The target is a dienelactone hydrolase domain-containing protein from Bacteria.

Target sequence: MFKLGILFLTTLCYLSSGALSRAADPDFRSIKADLKVPPLVEENIGPGIRTKIRSAQYQNEIYHVLYLPKDWKPHKKFPVIVEYSGNGPYHDRNGDISTGLVEGSKLGYGLSGGVGYIWLCLPYLNSKGTENVRKWWGDAPNYDPIPTVEYCKRTVKSVCHKFGGDQERIILCGFSRGAIACNFIGLYDDEISKLWAGFIPYSHYDGVKKWVYPGSDRVSAIKRMSRLAGRPQLILSESFKSNQLTKKYIKSSAGNGQFTFMETGFRNHNDEWVLRPSHTRKAARSWLEKIVSVP
Starting binder, the first incumbent: SKEFYELLEEFEDLWEMFEKGDGDDAVFQRRLAKFMRRFMRFMERNMSPDQRRRMMRIFERFASTGDLEEFLDQLMRLLR

Backbone model:
């Protein structure tokens, strides 16, 4: 007991003394926000409205969030940004918060500016498929991703049918866990992998690190990446070192895609930076517009 | 067990904070202390003396290598 606790502290202290980093980049709070994510409502769906939607097939404990752009009109086709959230609860030294809830997502709203894109934020489900989960998917100890994958397939198809989502212009994005989900969920099987025109993983990449859930290993991740089929990915991070590790991983795995790397320019591990003007937000928006303009 | 995987999830979070340079932050230190107490209690309730010795060797190896992937693999095998 006493000796084990001492060894733990010694191990972490040793690693801490050797792993100091210097924060060269500013906090995004140094820039005033020019966007605010719309409030979440439950009653109606319409242009510029962000709505919490419970599936009629599922119990009230499963929900997703749909935002129709301010310029939305019936019978008009729109590109779709599909987003997965990060893990939570999480709080860091900058005062940044990640709840792990689907409504905590911000990346797709900042990338679109609330205009011209349907924005669909999807949940991760527990292994039984009965409720949303805040950390990983399929909840411990099973981590079964199948309910999450199947919910995604059905909901994306439904949004395209009901609200004019363009099946040929769907972009999958996510922060942290959601960045991993771009490949782990988005390329999980042959059917789901065909939904996407491009991907924006922010601040992690499937296969770079091993995690507690089954299939996080490099061999499994390379199998998923084989379904990318030459499509483009914009890989964002607050960390140049993290992007370099992802570059090494992709190169060694012979990944078949069009990979673009950008650093956010902010120290924060948090997607609120997209609600503020920055060179990287402008560049990410330009990348996104190129992808959805290609027939 | 479910509790073991939840402890591993907390360790993943602490390690991510540590890699970002949060090792001297008050939030990190409080979460680390809480994790250490939970993990020691878990070991007292759920692990044989042999399993505790193997756990110690896994941590000693991680301290010398910094190989998180190997560390998680060894921990998961230990309590399967």
């Amino acid at each position: 007991m006493f000796k084990l606790g001492i060894l733990f502290l010694t191990t972490l202290c040793y690693l801490s003394s050797g792993a100091l980093s210097r924060a060269a980049d500013p906090d995004f709070r140094s820039i005033k926000a020019d966007l605010k994510v719309p409030p979440l409502v439950e009653e109606n769906i319409g242009p510029g409205i962000r709505t919490k939607i419970r599936s009629a097939q599922y119990q009230n404990e499963i929900y997703h969030v749909l935002y129709l752009p301010k310029d939305w009109k019936p019978h008009k086709k729109f590109p779709v940004i599909v987003e997965y959230s990060g893990n939570g609860p999480y709080h860091d030294r900058n005062g940044d918060i990640s709840t792990g809830l689907v409504e905590g997502s911000k990346l797709g709203y900042g990338l679109s500016g609330g205009v011209g894109y349907i924005w669909l934020c999807l949940p991760y489900l527990n292994s039984k498929g009965t409720e949303n989960v805040r950390k990983w998917w399929g909840d411990a100890p099973n981590y079964d991703p199948i309910p999450t994958v199947e919910y995604c397939k059905r909901t994306v198809k439904s949004v395209c049918h009901k609200f004019g989502g363009d099946q040929e212009r769907i972009i999958l994005c996510g922060f942290s866990r959601g960045a991993i989900a771009c490949n782990f969920i988005g390329l999980y099987d042959d059917e789901i992998s065909k939904l996407w025109a491009g991907f924006i993983p922010y601040s992690h990449y499937d296969g770079v690190k091993k995690w507690v859930y089954p299939g996080s290993d490099r061999v499994s991740a390379i199998k998923r990446m084989s379904r990318l089929a030459g499509r483009p990915q914009l890989i964002l991070s607050e960390s140049f070192k993290s992007n370099q590790l992802t570059k090494k991983y992709i190169k060694s795995s012979a990944g078949n895609g069009q990979f673009t790397f950008m650093e956010t320019g902010f120290r924060n591990h948090n997607d609120e930076w997209v609600l503020r003007p920055s060179h990287t937000r402008k560049a990410a928006r330009s990348w996104l517009e190129k992808i959805v303009s290609v027939p | 067990s479910k509790e073991f995987y939840e402890l591993l999830e907390e360790f993943e979070d602490l390690w991510e904070m540590f890699e970002k340079g949060d090792g001297d932050d008050a939030v990190f230190q409080r979460r680390l202390a809480k994790f250490m107490r939970r993990f020691m209690r878990f070991m007292e309730r759920n692990m044989s003396p042999d399993q505790r010795r193997r756990m110690m060797r896994i941590f000693e190896r991680f301290a010398s290598t910094g190989d998180l992937e190997e560390f998680l693999d060894q921990l998961m095998r230990l309590l399967r």

Every structure and every binding effect described here is computed, not measured, so whether any of these designs really binds is unknown.

Variant 1: position 12

Problem: The incumbent has a glutamate in the middle of its first helix. The change is p.Glu12Phe, an acid swapped for a large aromatic. Does the calculation accept it?

Solution: No; it ranks far lower, and the incumbent stays. Binder Glu12 hydrogen-bonds to target Trp136 and to the backbone of Val212, while packing against Trp211 and Val212. With Phe12, the model no longer places the binder confidently, so no new contacts can be read. A likely reason is that phenylalanine's side chain cannot replace those hydrogen bonds.

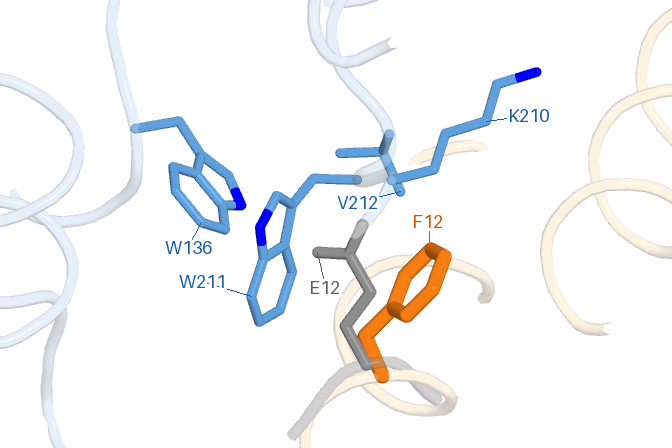
The p.Glu12Phe change, with the old side chain in gray, the new one in orange and target residues Trp136, Lys210, Trp211 and Val212 in blue. These views use one predicted model apiece and draw its polar contacts as dashes; the text counts only contacts that most of the models share.

Variant 2: positions 9, 17, 27 and 72

Problem: Four changes arrive together: p.Glu9Asp + p.Met17Gln on helix 1, p.Val27Ser on helix 2 and p.Leu72His on helix 4. One shortens an acid; the others make nonpolar positions more polar. Is the set tolerated?

Solution: The calculation strongly disfavors it, and the incumbent is kept. Before the changes, Glu9 packs on target Trp136 and Tyr143 and hydrogen-bonds to Tyr143, Leu72 packs on Lys210 and Trp211, and Met17 and Val27 make only light contact around Tyr90 and His91. Afterwards the binder has no reliable predicted placement. Aspartate's shorter side chain may reach Tyr143 less well, but the blame cannot be divided among the four.

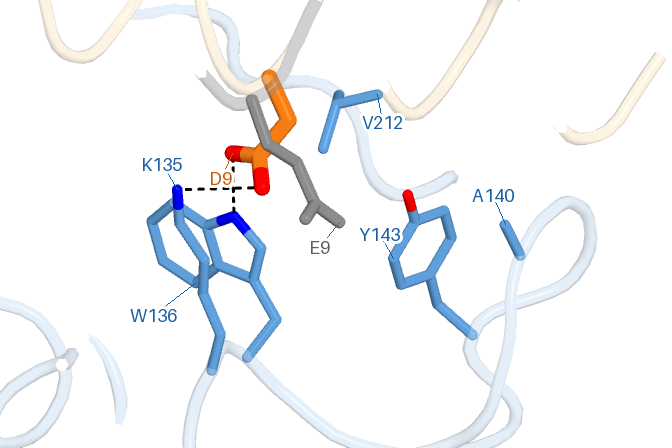
The p.Glu9Asp change beside target residues Lys135, Trp136, Ala140, Tyr143 and Val212.

Variant 3: positions 5 and 63

Problem: p.Tyr5Ala + p.Ala63Ser removes an aromatic ring near the start of helix 1 and adds a small hydroxyl on helix 3. How much does the pair matter?

Solution: Computed binding goes down, plainly but without the collapse of the earlier variants, and the incumbent holds. Tyr5 packs on target Pro141, Tyr143 and Val212; Ala5 keeps the first two and loses Val212. Position 63 rests on Thr11 either way. The lost aromatic surface is a plausible cause, though the pair was not separated. New contacts elsewhere, including a salt bridge from binder Lys20 to target Glu238, do not make up the difference.

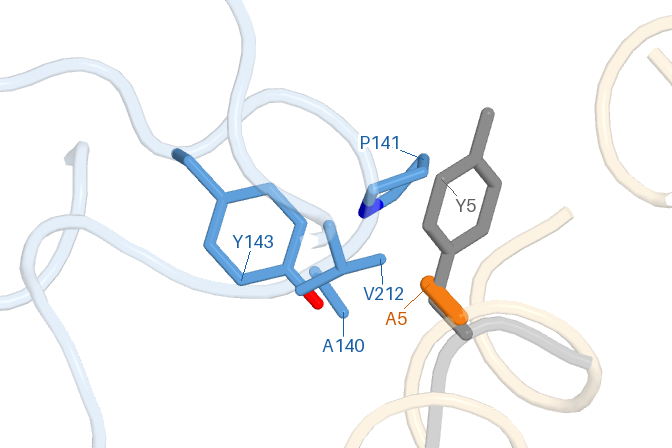
The p.Tyr5Ala change beside target residues Ala140, Pro141, Tyr143 and Val212.

Variant 4: positions 12, 18, 48 and 62

Problem: Now p.Glu12Leu + p.Phe18Leu on helix 1, p.Ser48Thr in a loop and p.Phe62Leu on helix 3. Can leucine stand in for one acid and two aromatics?

Solution: A large predicted loss follows, so the incumbent is unchanged. Glu12 has the hydrogen bonds already described, Phe18 packs on target Ser16, Phe62 packs on Leu15, and Ser48 has no steady contact. The new model gives no trustworthy placement. Leucine, like phenylalanine, cannot hydrogen-bond through its side chain at position 12, which may contribute, but the four effects remain tangled.

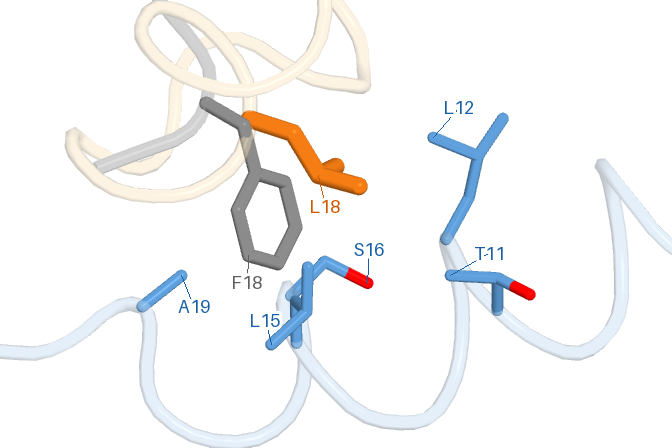
The p.Phe18Leu change beside target residues Thr11, Leu12, Leu15, Ser16 and Ala19.

Variant 5: positions 20 and 36

Problem: p.Lys20His + p.Met36Leu replaces a long, charged chain at the end of helix 1 with a polar ring, and trims a flexible nonpolar residue on helix 2. Better or worse?

Solution: This pair ranks higher and becomes the incumbent. Lys20 packs on target His269, and its backbone hydrogen-bonds to Ser21. His20 packs on Asp92 as well as His269, and its backbone pairs with that of Arg93. Met17 also gains packing on Tyr90, His91 and Asp92. There are costs: position 36 loses its packing on Gly5 and Phe8, and binder Asp22 loses its salt bridge with Arg93. A polar aromatic ring may suit this mixed patch, but the pair shares the credit.

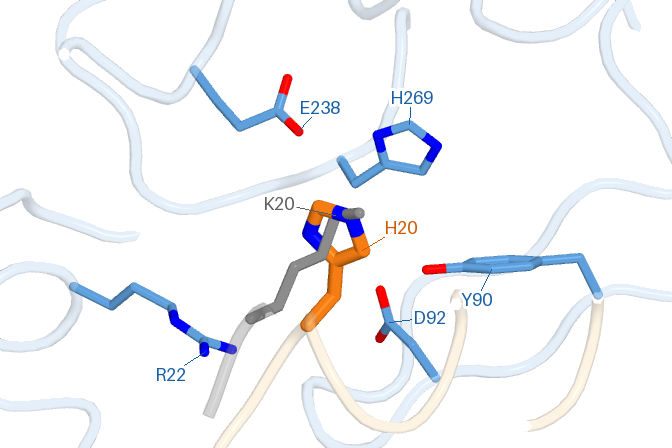
The p.Lys20His change beside target residues Arg22, Tyr90, Asp92, Glu238 and His269.

Variant 6: positions 17, 32, 64 and 69

Problem: Four more changes: p.Met17Leu on helix 1, p.Leu32Ala on helix 2, p.Ser64Arg on helix 3 and p.Glu69Asn on helix 4. What does the set do?

Solution: It is favored by the calculation, and all four changes are carried forward. Leu17 keeps the packing on target Tyr90 and Asp92 but drops His91. Ala32 makes only a light touch on Leu12, and Arg64 has no steady contact, like the serine before it. The clearest difference is at position 69: Glu69 only packs on Lys210, whereas Asn69 packs on Lys209 and Lys210 and hydrogen-bonds to the backbones of Val208 and Lys210. Asparagine's neutral, polar amide may suit that exposed backbone, though no single change can claim the gain.

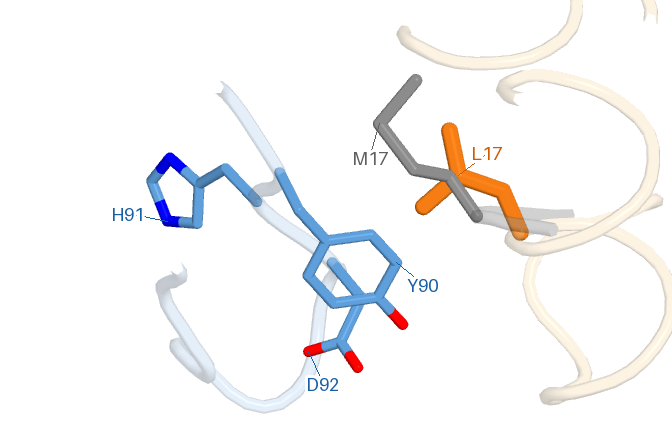
The p.Met17Leu change beside target residues Tyr90, His91 and Asp92.

Variant 7: position 40

Problem: p.Met40Gln stands alone, putting a polar amide on helix 2 where a nonpolar side chain was. Does it pay?

Solution: Yes, there is a predicted gain, and Gln40 joins the incumbent. Yet both Met40 and Gln40 pack on target Met1, and binder Phe35 even loses its packing on Phe8. The contacts do not explain the improvement.

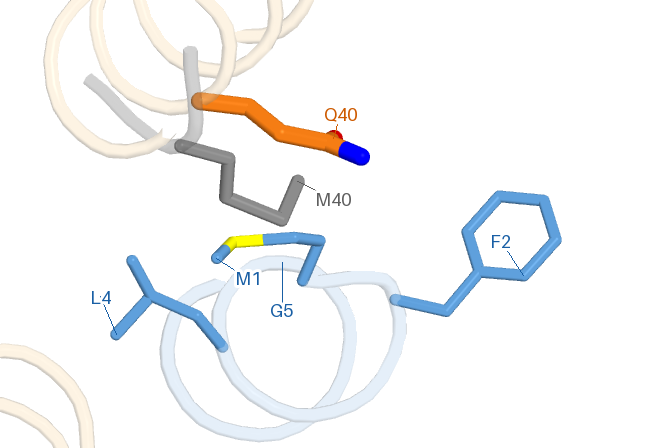
The p.Met40Gln change beside target residues Met1, Phe2, Leu4 and Gly5.

Variant 8: positions 1, 17, 20 and 52

Problem: p.Ser1Asn + p.Leu17Met + p.His20Phe + p.Arg52Gln touches the first residue, two helix 1 positions and helix 3. Methionine returns at 17, and position 20 keeps a ring but loses its polarity. Does that matter?

Solution: The variant ranks lower, and the incumbent stays. His20 packs on target Glu238 and His269 and hydrogen-bonds to both; Phe20 keeps only the packing. Met17 rests on Tyr90 but no longer on Asp92. Positions 1 and 52 have no steady contact before or after. Losing polarity at position 20 probably hurts, but the bundle leaves that unproven.

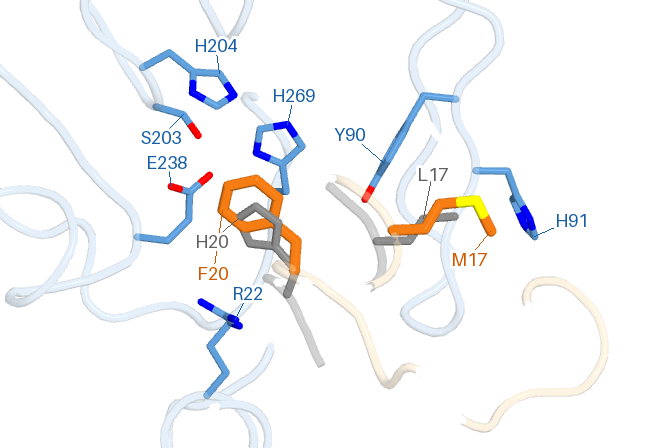
The p.His20Phe and p.Leu17Met changes beside target residues Arg22, Tyr90, His91, Ser203, His204, Glu238 and His269.

Variant 9: positions 5, 40, 62 and 72

Problem: p.Tyr5His + p.Gln40Met + p.Phe62Val + p.Leu72Ser alters all but one of the binder's helices, the second through a return to methionine. Will the incumbent be displaced?

Solution: It is not; computed binding goes down. His5 keeps target Pro141, Tyr143 and Val212 but loses Ala140. Met40 shifts from Met1 to Phe2, Val62 loses Phe62's packing on Thr11, and Ser72 only grazes Lys210 and Trp211, where Leu72 packs on Lys210. Smaller side chains at 62 and 72 offer less nonpolar surface, a reasonable but unisolated cause.

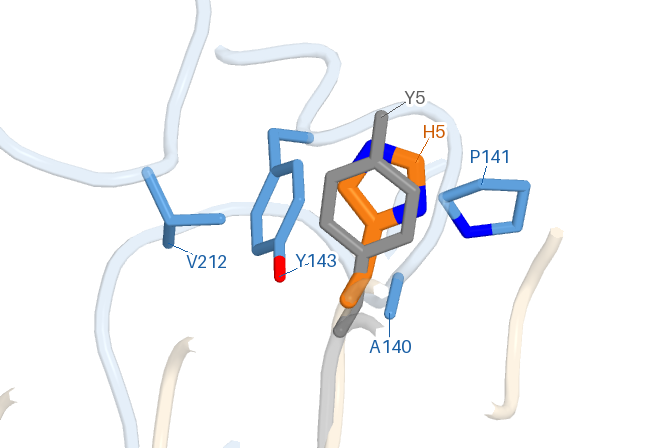
The p.Tyr5His change beside target residues Ala140, Pro141, Tyr143 and Val212.

Variant 10: position 35

Problem: p.Phe35Leu trims an aromatic on helix 2. Is the ring needed?

Solution: Apparently not: the calculation puts the two designs about level, and the incumbent is retained. Neither side chain has a steady target contact, which fits the flat result. Binder Phe39 does lose its packing on target Leu4, with no visible penalty.

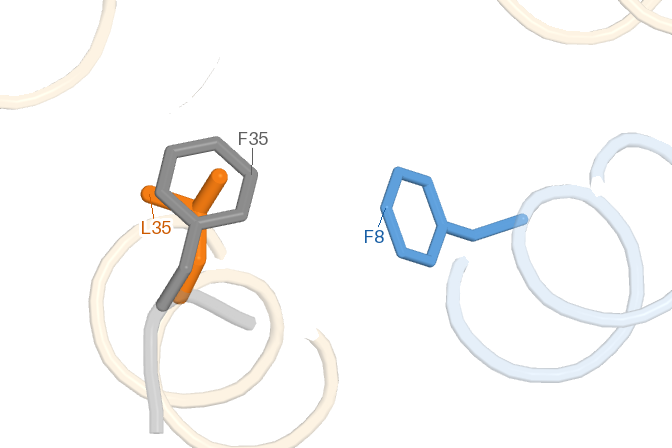
The p.Phe35Leu change beside target residue Phe8.

Variant 11: position 62

Problem: p.Phe62Gln, alone, replaces a helix 3 aromatic with a polar amide. Does this position accept polarity?

Solution: It is disfavored by the calculation, and Phe62 remains in the incumbent. Both side chains pack on target Thr11, but neighboring Ala63 loses its own packing there. Gains by Trp15, Phe18 and Phe35 do not rescue the ranking. Glutamine's smaller nonpolar surface is a possible reason; the contacts alone do not settle it.

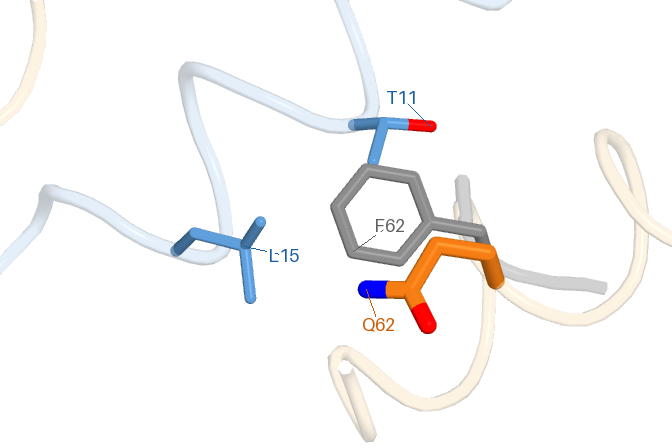
The p.Phe62Gln change beside target residues Thr11 and Leu15.

Variant 12: positions 56 and 69

Problem: p.Met56Glu + p.Asn69Trp places an acid on helix 3 and a bulky aromatic on helix 4. What follows?

Solution: A predicted loss, so neither is kept. Met56 packs on target Lys3 and Leu4; Glu56 keeps only Lys3. Trp69 still packs on Lys209 and Lys210 but gives up Asn69's hydrogen bonds to the backbones of Val208 and Lys210. That lost polar pairing may weigh most, though the two changes were not tested apart.

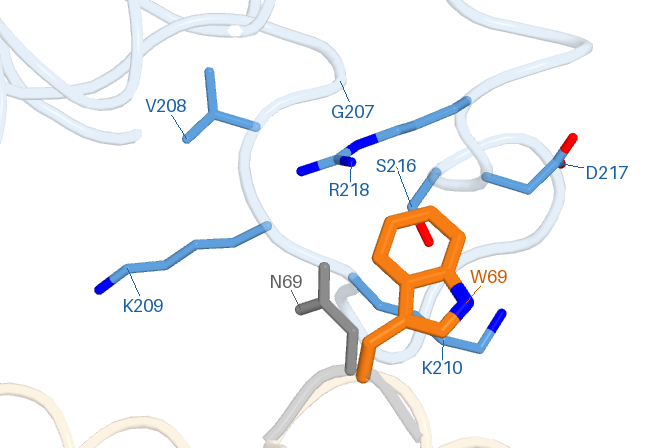
The p.Asn69Trp change beside target residues Gly207, Val208, Lys209, Lys210, Ser216, Asp217 and Arg218.

Variant 13: position 52

Problem: p.Arg52Val exchanges a charged helix 3 residue for a small nonpolar one. Does the charge count?

Solution: Hardly: the ranking is about the same, and the incumbent stays. Neither Arg52 nor Val52 has a steady target contact, consistent with the even result. Binder Met76 gains packing on target Lys210, without a clear benefit.

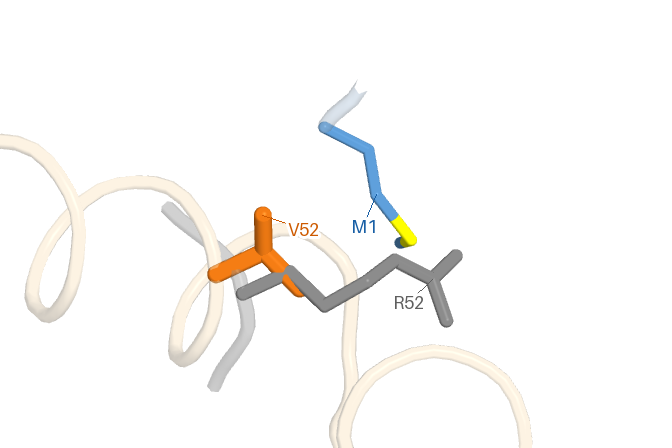
The p.Arg52Val change beside target residue Met1.

Variant 14: position 68

Problem: p.Leu68Gln puts a polar amide on helix 4, next to Asn69. Is it an improvement?

Solution: It ranks higher and becomes the incumbent. Leu68 only brushes target Lys209, while Gln68 hydrogen-bonds to the backbone of Lys210. Leu72 also gains packing on Trp211, though Phe39 and Phe59 lose contacts with Leu4 and Leu7. A polar side chain meeting exposed backbone is the likely source of the gain.

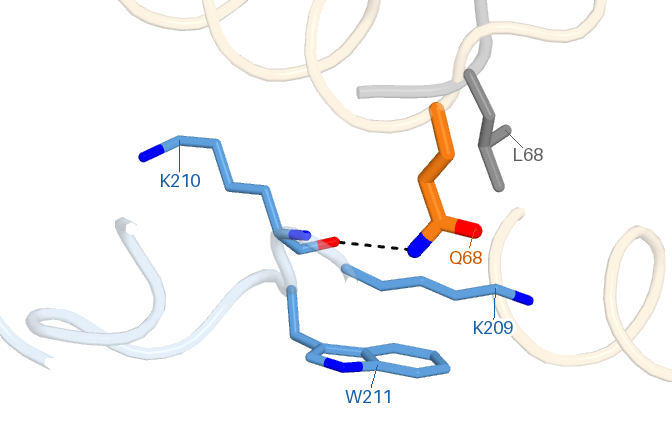
The p.Leu68Gln change beside target residues Lys209, Lys210 and Trp211.

The final design

The last incumbent is the overall best, ranking far higher than the starting binder by prediction. It carries p.Met17Leu, p.Lys20His, p.Leu32Ala, p.Met36Leu, p.Met40Gln, p.Ser64Arg, p.Leu68Gln and p.Glu69Asn.

Final binder: SKEFYELLEEFEDLWELFEHGDGDDAVFQRRAAKFLRRFQRFMERNMSPDQRRRMMRIFERFARTGDQNEFLDQLMRLLR

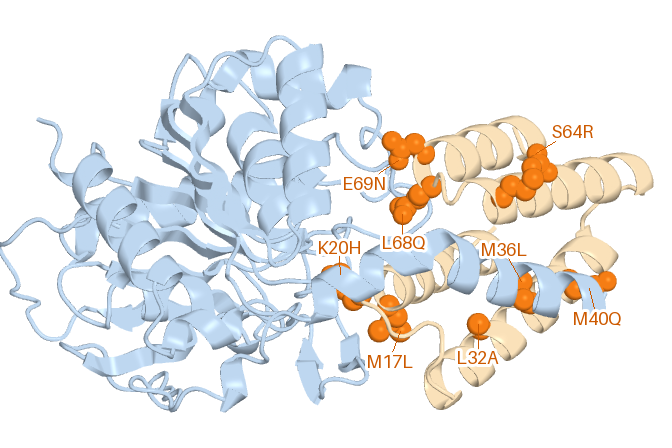
The whole final complex, with the target in pale blue, the binder in pale orange and the side chains that differ from the start as orange spheres.

What this target wants from a binder

The predictions favor a first helix that mixes acids with aromatics. Glu12 should stay: phenylalanine alone costs heavily, and leucine fails within a set. Glu9, hydrogen-bonded to target Tyr143, looks worth keeping, though aspartate was tried only in company. At position 5, tyrosine outranks alanine and histidine, again in mixed variants. Position 20 seems to want a ring that is also polar, facing Glu238 and His269; histidine does better than lysine or phenylalanine, but never in isolation.

On helix 4, the predictions favor side chains that hydrogen-bond to the target's backbone from Val208 to Lys210. Gln68 earns this on its own, while Asn69 has only bundled support. Leu72 supplies nonpolar packing nearby, and its polar replacements appear only in losing sets.

Against the target's nonpolar N-terminal helix, Phe62 is best left alone: glutamine is worse by itself, and leucine and valine sit in losing sets. Gln40 is favored near Met1 for reasons the contacts do not show. Positions 35 and 52 tolerate the one change tried at each.

Acids also face target Lys135, Lys209, Lys210 and Arg93 through binder Asp13, Glu19, Asp73 and Asp24. None of these four was varied, so keeping them is a sensible default, not a tested lesson. Above all, avoid trading a hydrogen-bonding side chain for one that can only pack.